A minibinder against the dinitrogenase iron-molybdenum cofactor protein

A tryptophan on a short helix was the landmark of this site, with a loop bearing proline, tyrosine and acidic residues to one side and charged strands to the other. The target was the dinitrogenase iron-molybdenum cofactor protein, possibly a single domain of it. All structures and binding effects described here, however plausible, were computed rather than measured.

Target sequence: MMRKRIAIPTQGTAGLDDQVEEHFGRAKHYTLIDVEDGKIVKTEVLDVPYAEHDPGDLPNWLHSQAADAVLAWGMGPRAVEFFEGLGIEVVTGAAGPVRDVVAGYINGNLKTIEWVEPEGHGQGHGHHH

Starting binder, 63 residues: SREEAIAMLEQEKAEAEAEYLELRKLYKNSGDDAARFGFKIYEANYFAYDYLLSKMIRELEAQ

A model of the two together, with the target as the first chain:
């Protein structure tokens, strides 16, 4: 039985009833959701402990909270590298109500249906959009 | 009890974090190189400790 801890930057402290904070680096709160057997078994809201932080501070902090994945609207490639180096899965395109984002992640639907990666990557050779 | 063990670990996490944040405020950007270097070593150990506490709580919750 595998329990997975998902971290989501949120606009406030309402947990599953909150909204994703689209500005990853400016989020003041994270909602951590434990999912086991396709069900939410725990939610916890944490305050980001730093007034100012260096690029690795948030990934290190979320790792120290035992997060297995971070779900955010977007983040820069350096932040992705930090998270992946710590073994934390990064899912981009997360927006809107936290409850819906978690449900989509559990079912795998959010990644494949509701979000398209920005057009900028892959544009370096004769391929046109 | 399991509940009491979790509460004790959560209290320890909170106390360790409060101490870390105070030391970070004092030393992270200290002009004294030795103090700043000592803080970076302490910081790495703190994150490892906090991770251990988080994993212990997670293990207890899964029982």

The binder's first helix lay against the target's Pro49–Asp54 loop, while its second ran along the target's Asp57–Gln65 helix to the strands. Each variant was built on and compared with the reference, meaning the best design up to that point.

Variant 1. Checked in silico, p.Ser54Thr looked like an upgrade. On the binder's second helix, Ser54 had hydrogen-bonded to the backbone of target Ser64 and rested against Gln65. Threonine kept both contacts and also reached Ala66, probably through its extra methyl group. Nearby, binder Arg58 traded target Ala66 and Asp68 for Arg5 and Asp34. This variant became the reference.

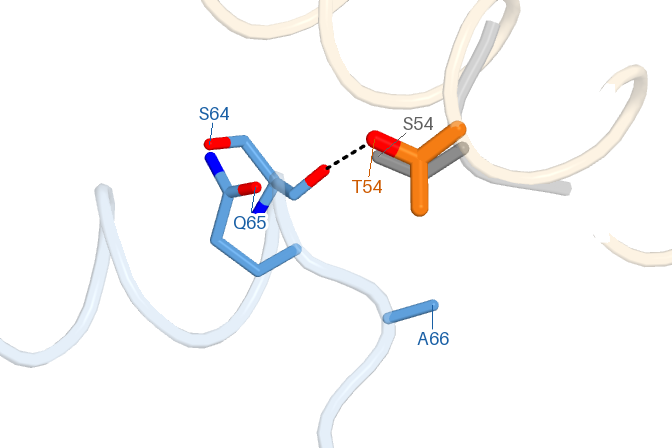
The p.Ser54Thr site with target Ser64, Gln65 and Ala66, showing the old side chain in gray, the new in orange and target residues in blue. Each close-up shows one of several predicted models, with close polar atoms joined by dashes; the discussion ignores those that don't recur across predictions.

Variant 2. Applied to this binder, p.Arg24His/p.Glu43Asn was predicted to be highly detrimental to binding. Arg24, on the first helix, had leaned on target Tyr50, hydrogen-bonded to the Glu52 backbone and formed a salt bridge with Asp57, which also lay near binder Glu43. The variant could not be placed reliably. Histidine, shorter and mostly neutral, probably lost more than removing the acid could recover.

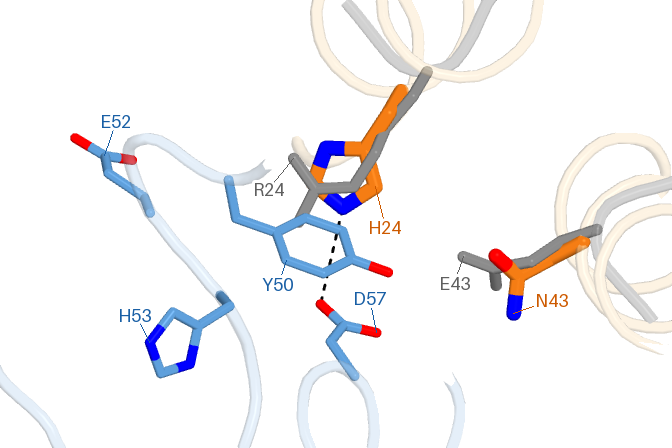
The p.Arg24His/p.Glu43Asn sites with target Tyr50, Glu52, His53 and Asp57.

Variant 3. Predicted binding under p.Leu21Phe/p.Arg24Val/p.Asp50His was severely impaired. Binder Leu21 had covered target Pro49 and Tyr50, and binder Asp50 had hydrogen-bonded to target Ser64 and Gln65. No dependable complex emerged. Valine could supply none of Arg24's polar bonds, though either new ring may also have fitted poorly.

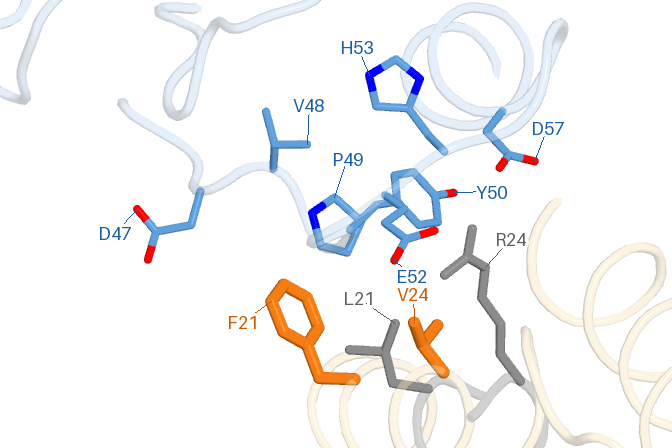
The p.Leu21Phe/p.Arg24Val sites with target residues including Pro49, Tyr50, Glu52 and Asp57.

Variant 4. In silico, p.Tyr20Glu/p.Arg24Ser/p.Asp50Met looked like a major downgrade. Tyr20, on the binder's first helix, had lain against target Tyr50. Its ring was removed along with Arg24's charge and Asp50's hydrogen-bonding carboxylate, and the binder's position became uncertain. Any of these losses could have been responsible.

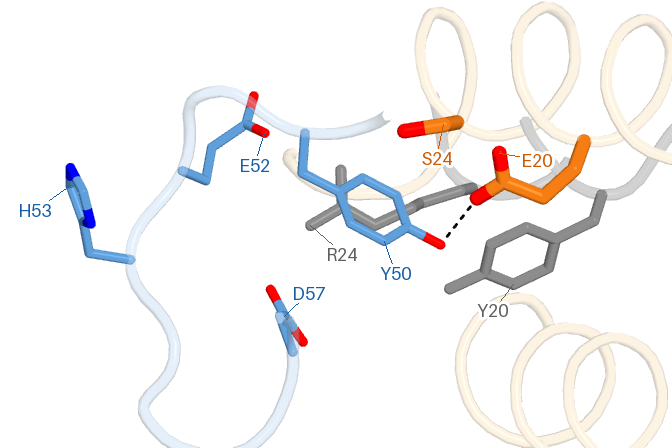
The p.Tyr20Glu/p.Arg24Ser sites with target Tyr50, Glu52, His53 and Asp57.

Variant 5. The combination p.Asp50Ser/p.Tyr51Arg/p.Thr54Pro was predicted to be detrimental to binding. Binder Ser50 only grazed target Ser64, giving up aspartate's hydrogen bonds. Arg51 kept tyrosine's packing against target His63 and Ser64 and added a hydrogen bond to His63. Pro54 still met target Gln65 and Ala66 but lost the bond to the Ser64 backbone. The missing bonds, and proline's tendency to distort helices, probably outweighed the gains.

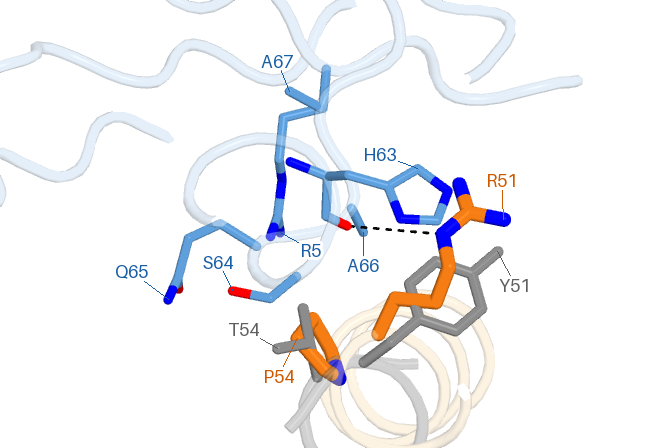
The p.Tyr51Arg/p.Thr54Pro sites with target Arg5 and His63 through Ala67.

Variant 6. Modelled binding under p.Arg58Glu/p.Glu61Asp was greatly impaired. Near the end of the second helix, Arg58 had paired with target Asp34 while lying against Arg5, and Glu61 had paired with target Lys42. No trustworthy arrangement was found for the variant. An acid facing Asp34 may have been repelled, and the shorter aspartate may have fallen short of Lys42.

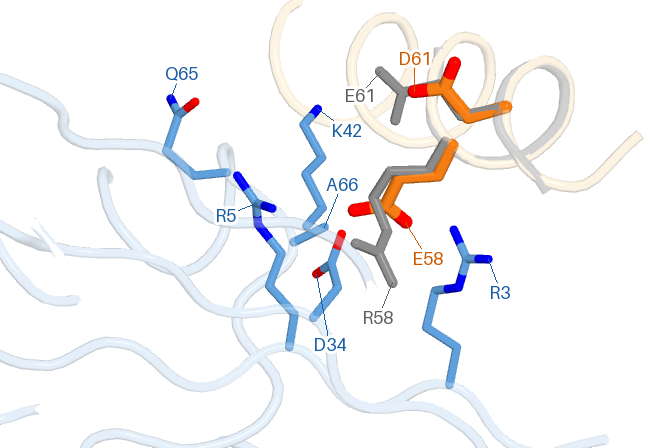
The p.Arg58Glu/p.Glu61Asp variant laid onto the reference pose, with target residues including Arg3, Arg5, Asp34 and Lys42.

Variant 7. Checked computationally, p.Glu17Gln/p.Phe47Trp looked like a large upgrade. Binder residue 17 only brushed target Pro49 and Trp61, before and after. On the second helix, Phe47 had contacted target Asn60 and Trp61, whereas Trp47 retained only Asn60, so the contacts did not explain the gain. A broader ring or one less charge near an acidic loop might have helped. Both mutations entered the reference.

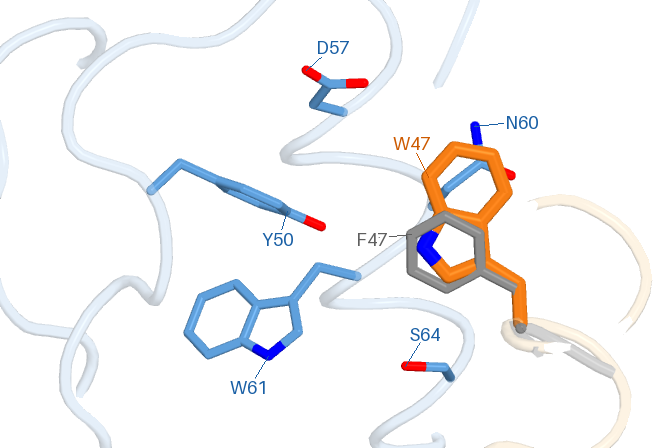
The p.Phe47Trp site with target Tyr50, Asp57, Asn60, Trp61 and Ser64.

Variant 8. On this reference, p.Arg58Leu was predicted to be strongly detrimental to binding. Arg58 had bonded to the backbone of target Arg3 and bridged to Asp34, despite lying against the like-charged Arg5. Leucine could make neither polar contact, and the binder found no convincing placement. Those contacts may have mattered in this particular sequence background.

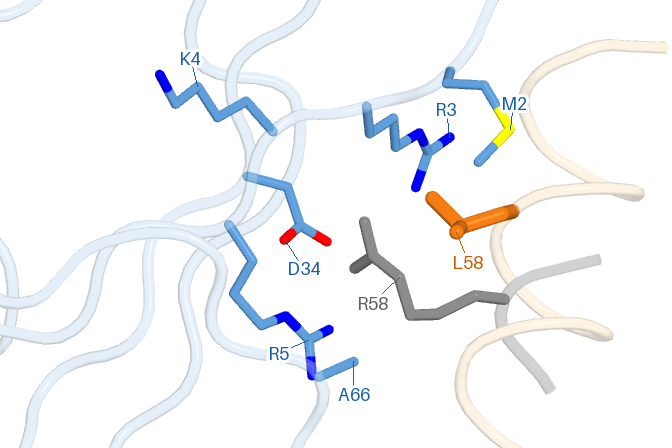
The p.Arg58Leu variant laid onto the reference pose, with target residues including Arg3, Arg5 and Asp34.

Variant 9. Computed binding under p.Asp50Phe/p.Arg58Glu/p.Glu61Lys was severely impaired. Phenylalanine could not replace Asp50's hydrogen bonds to the target helix. The charge reversals would have set binder Glu58 against target Asp34, and binder Lys61 against target Arg3 and Lys42, all former salt-bridge partners. Repulsion was plausible, but the model was too uncertain to show it.

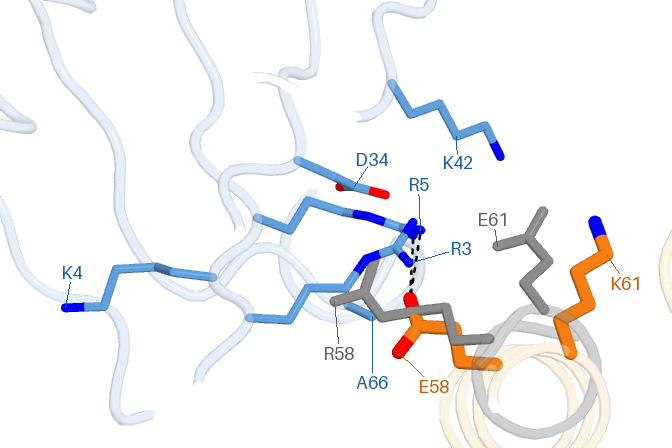
The p.Arg58Glu/p.Glu61Lys sites with target residues including Arg3, Arg5, Asp34 and Lys42.

Variant 10. In silico, p.Glu43Gln looked like a wash. Glu43, on the second helix, had sat near the like charge of target Asp57, which glutamine merely skimmed. Binder Tyr20 gained a hydrogen bond to target Tyr50, while binder Lys28 lost its salt bridge to Asp57. These effects may have cancelled, and Glu43 stayed.

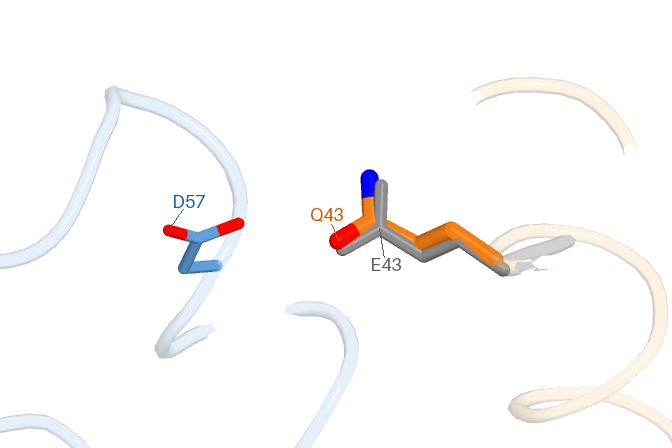
The p.Glu43Gln site with target Asp57.

Variant 11. Applied together, p.Leu21Tyr/p.Thr54Asp/p.Arg58Ala was predicted to be very harmful to binding. The mutations enlarged the side chain facing target Pro49, put an acid where threonine had bonded to the Ser64 backbone, and cut back the arginine that reached the strands. With no reliable structure, their contributions could not be separated.

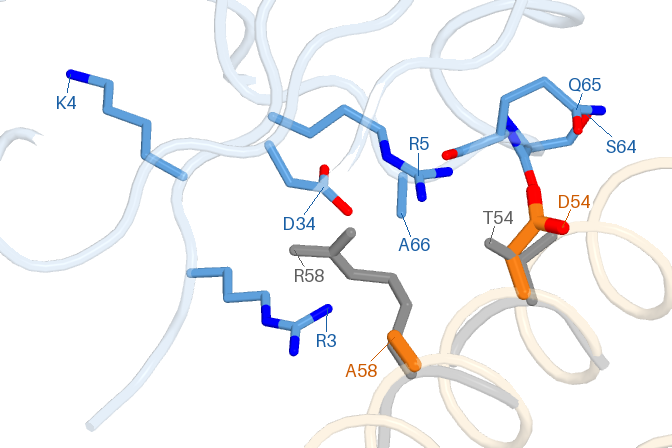
The p.Thr54Asp/p.Arg58Ala sites laid onto the reference pose, with target residues including Arg5, Asp34, Ser64 and Gln65.

Variant 12. Expected binding under p.Gln17His/p.Arg24Gln was sharply impaired. Binder Gln17 had made only glancing contact, whereas Arg24 had engaged target Tyr50, Glu52 and Asp57. The variant's docking was unresolved. Loss of arginine's charge and reach seemed the likelier cause, although His17 could not be excluded.

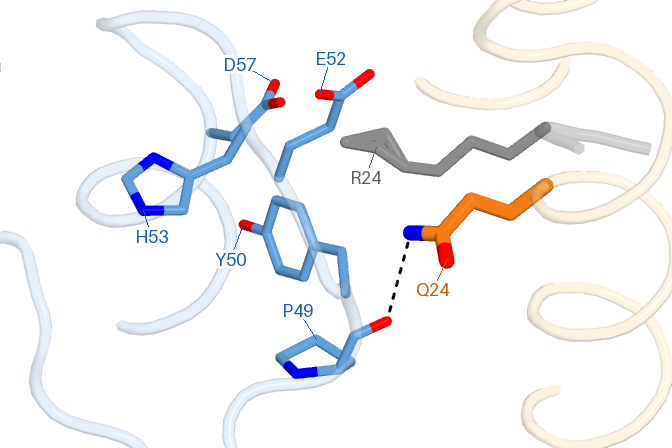
The p.Arg24Gln site with target Pro49, Tyr50, Glu52, His53 and Asp57.

Variant 13. When modelled, p.Lys13Leu/p.Tyr20Glu looked like a steep downgrade. On the first helix, Lys13 had hydrogen-bonded to target Gln65 and Tyr20 had met target Tyr50. No credible binding mode remained. Leucine's side chain could not donate that bond, and glutamate replaced a ring with negative charge near an acidic loop, so both may have contributed.

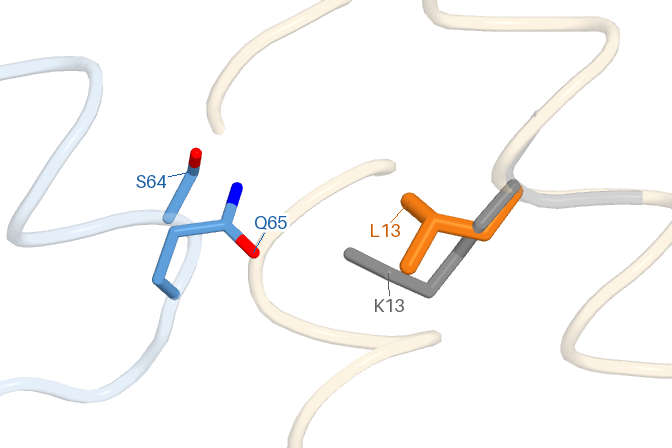
The p.Lys13Leu site laid onto the reference pose, with target Ser64 and Gln65.

Variant 14. On its own, p.Glu19Leu was predicted to be neutral for binding. Neither side chain at this first-helix position kept in contact with the target, which probably explained the indifference. The reference was unchanged.

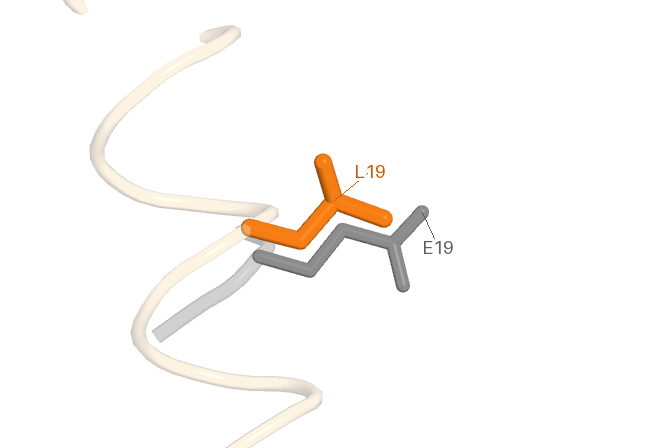
The p.Glu19Leu site, with no target residue near enough to draw.

Variant 15. Predicted binding under p.Glu10Lys/p.Glu19Leu/p.Arg58Leu was improved. Binder positions 10 and 19 had no lasting target contact before or after. Leu58 still lay against target Arg5, shedding arginine's like-charge pairing there along with its bonds to Arg3 and Asp34. Since Leu58 alone had fared very badly and Leu19 alone had been neutral, the gain apparently depended on Lys10 or on the combination. A less negative binder might have suited the acidic target, but the contacts did not settle this. All three mutations entered the reference.

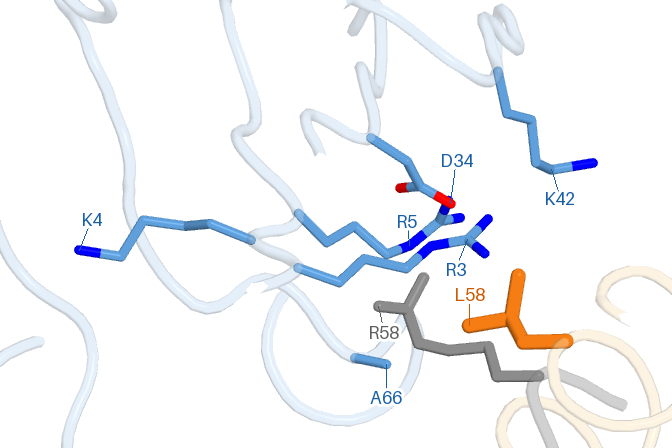
The p.Arg58Leu site with target residues including Arg3, Arg5, Asp34 and Lys42.

Variant 16. Checked in silico, p.Lys13Tyr/p.Trp47His looked like a major downgrade. The binder adopted a different pose: residue 13 left target Gln65 for Trp73, and residue 47 left target Asn60 for Pro77 and Arg78. This suggested that the lysine's hydrogen bond, the large ring or both had helped hold the original placement.

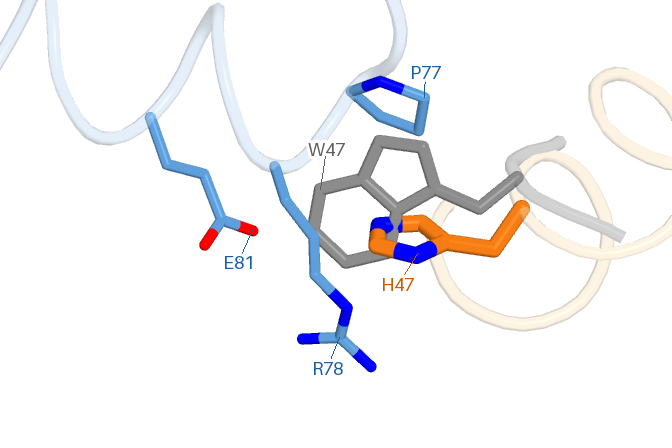
The p.Trp47His site with target Pro77, Arg78 and Glu81, the reference binder laid onto the variant's pose.

Variant 17. Applied to this binder, p.Arg24Ala/p.Tyr51His/p.Ala62Val was predicted to be detrimental to binding. Ala24 kept none of arginine's contacts, and binder Lys28 lost its bridge to target Asp54. His51 held target His63 and Ser64 but no longer reached Ala66. Closer packing of Val62 against target Arg3 and a new hydrogen bond from binder Tyr20 to target Tyr50 apparently did not compensate.

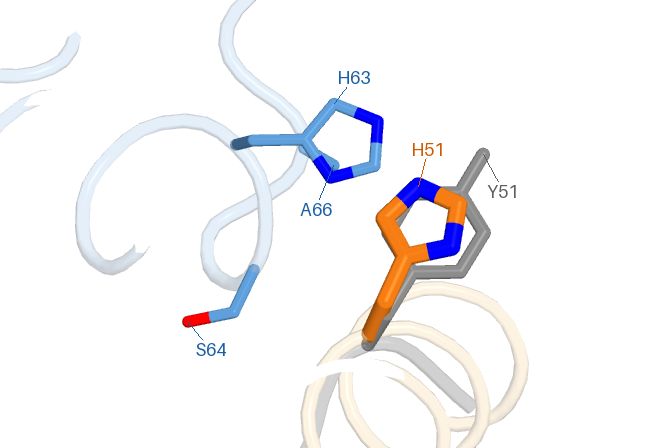
The p.Tyr51His site with target His63, Ser64 and Ala66.

Variant 18. Modelled binding under p.Leu21Ile/p.Arg24Asn/p.Lys28Ala was greatly impaired. Binder Ile21 kept target Pro49 but lost Tyr50, and Asn24 retained only a faint touch on Tyr50. In the binder's loop, Ala28 gave up lysine's salt bridges to target Asp54 and Asp57. Removing both positive charges from this acidic patch was probably the main cost.

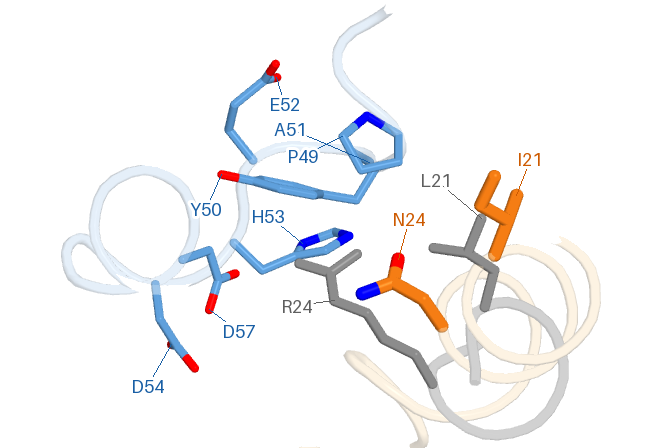
The p.Leu21Ile/p.Arg24Asn sites with target Pro49 through Asp54, and Asp57.

Variant 19. In silico, p.Leu21Val looked like a wash. The smaller side chain kept target Pro49 and lost Tyr50, while binder Gln17 settled against Pro49. Leucine's contact with Tyr50 therefore seemed dispensable or easily offset. The mutation was not carried forward.

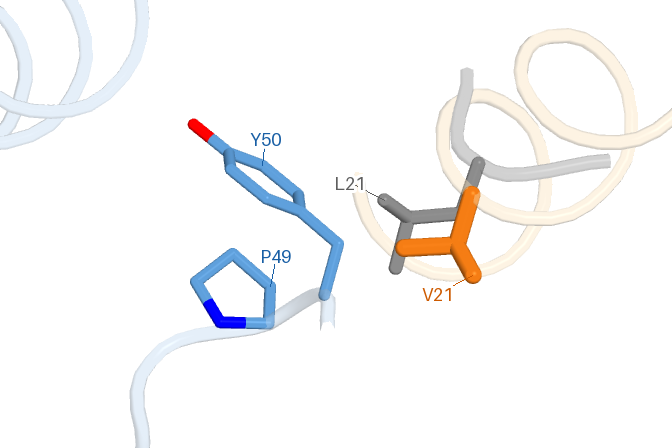
The p.Leu21Val site with target Pro49 and Tyr50.

The best design overall was variant 15, which carried p.Glu10Lys/p.Glu17Gln/p.Glu19Leu/p.Phe47Trp/p.Ser54Thr/p.Arg58Leu. It was predicted to bind far better than the starting design, and its interface was modelled with confidence.

Final sequence: SREEAIAMLKQEKAEAQALYLELRKLYKNSGDDAARFGFKIYEANYWAYDYLLTKMILELEAQ

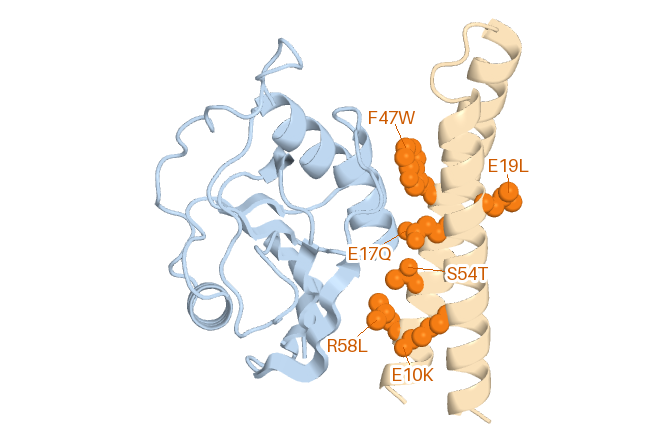
The whole final complex, with the target in pale blue, the binder in pale orange and side chains that differ from the start as orange spheres.

At the target's loop and neighbouring Asp57, the predictions favored long, positive side chains flanked by hydrophobic packing. Binder Arg24 engaged target Tyr50, Glu52 and Asp57, and binder Lys28 paired with Asp54 and Asp57. Every variant lacking Arg24 fared worse, although none changed it alone. Binder Tyr20 and Leu21 covered target Tyr50 and Pro49, with valine tolerated at 21.

Along the target helix, the predictions favored hydrogen bonds to Ser64 and Gln65, supplied by binder Lys13, Asp50 and Thr54, with aromatic packing from Trp47 and Tyr51. Threonine at 54 was the only gain traced to a single mutation, since Trp47 shared its credit with Gln17. At the strands, they favored binder Glu61 opposite target Lys42, and either arginine at 58 or leucine accompanied by Lys10 and Leu19.

The predictions argued against shortening Arg24, placing acids at binder positions 20 or 58, and giving up the hydrogen bonds at 13, 50 and 54, though all of that evidence came from combined mutations. They also argued against introducing Leu58 alone, as its effect depended on changes outside the interface.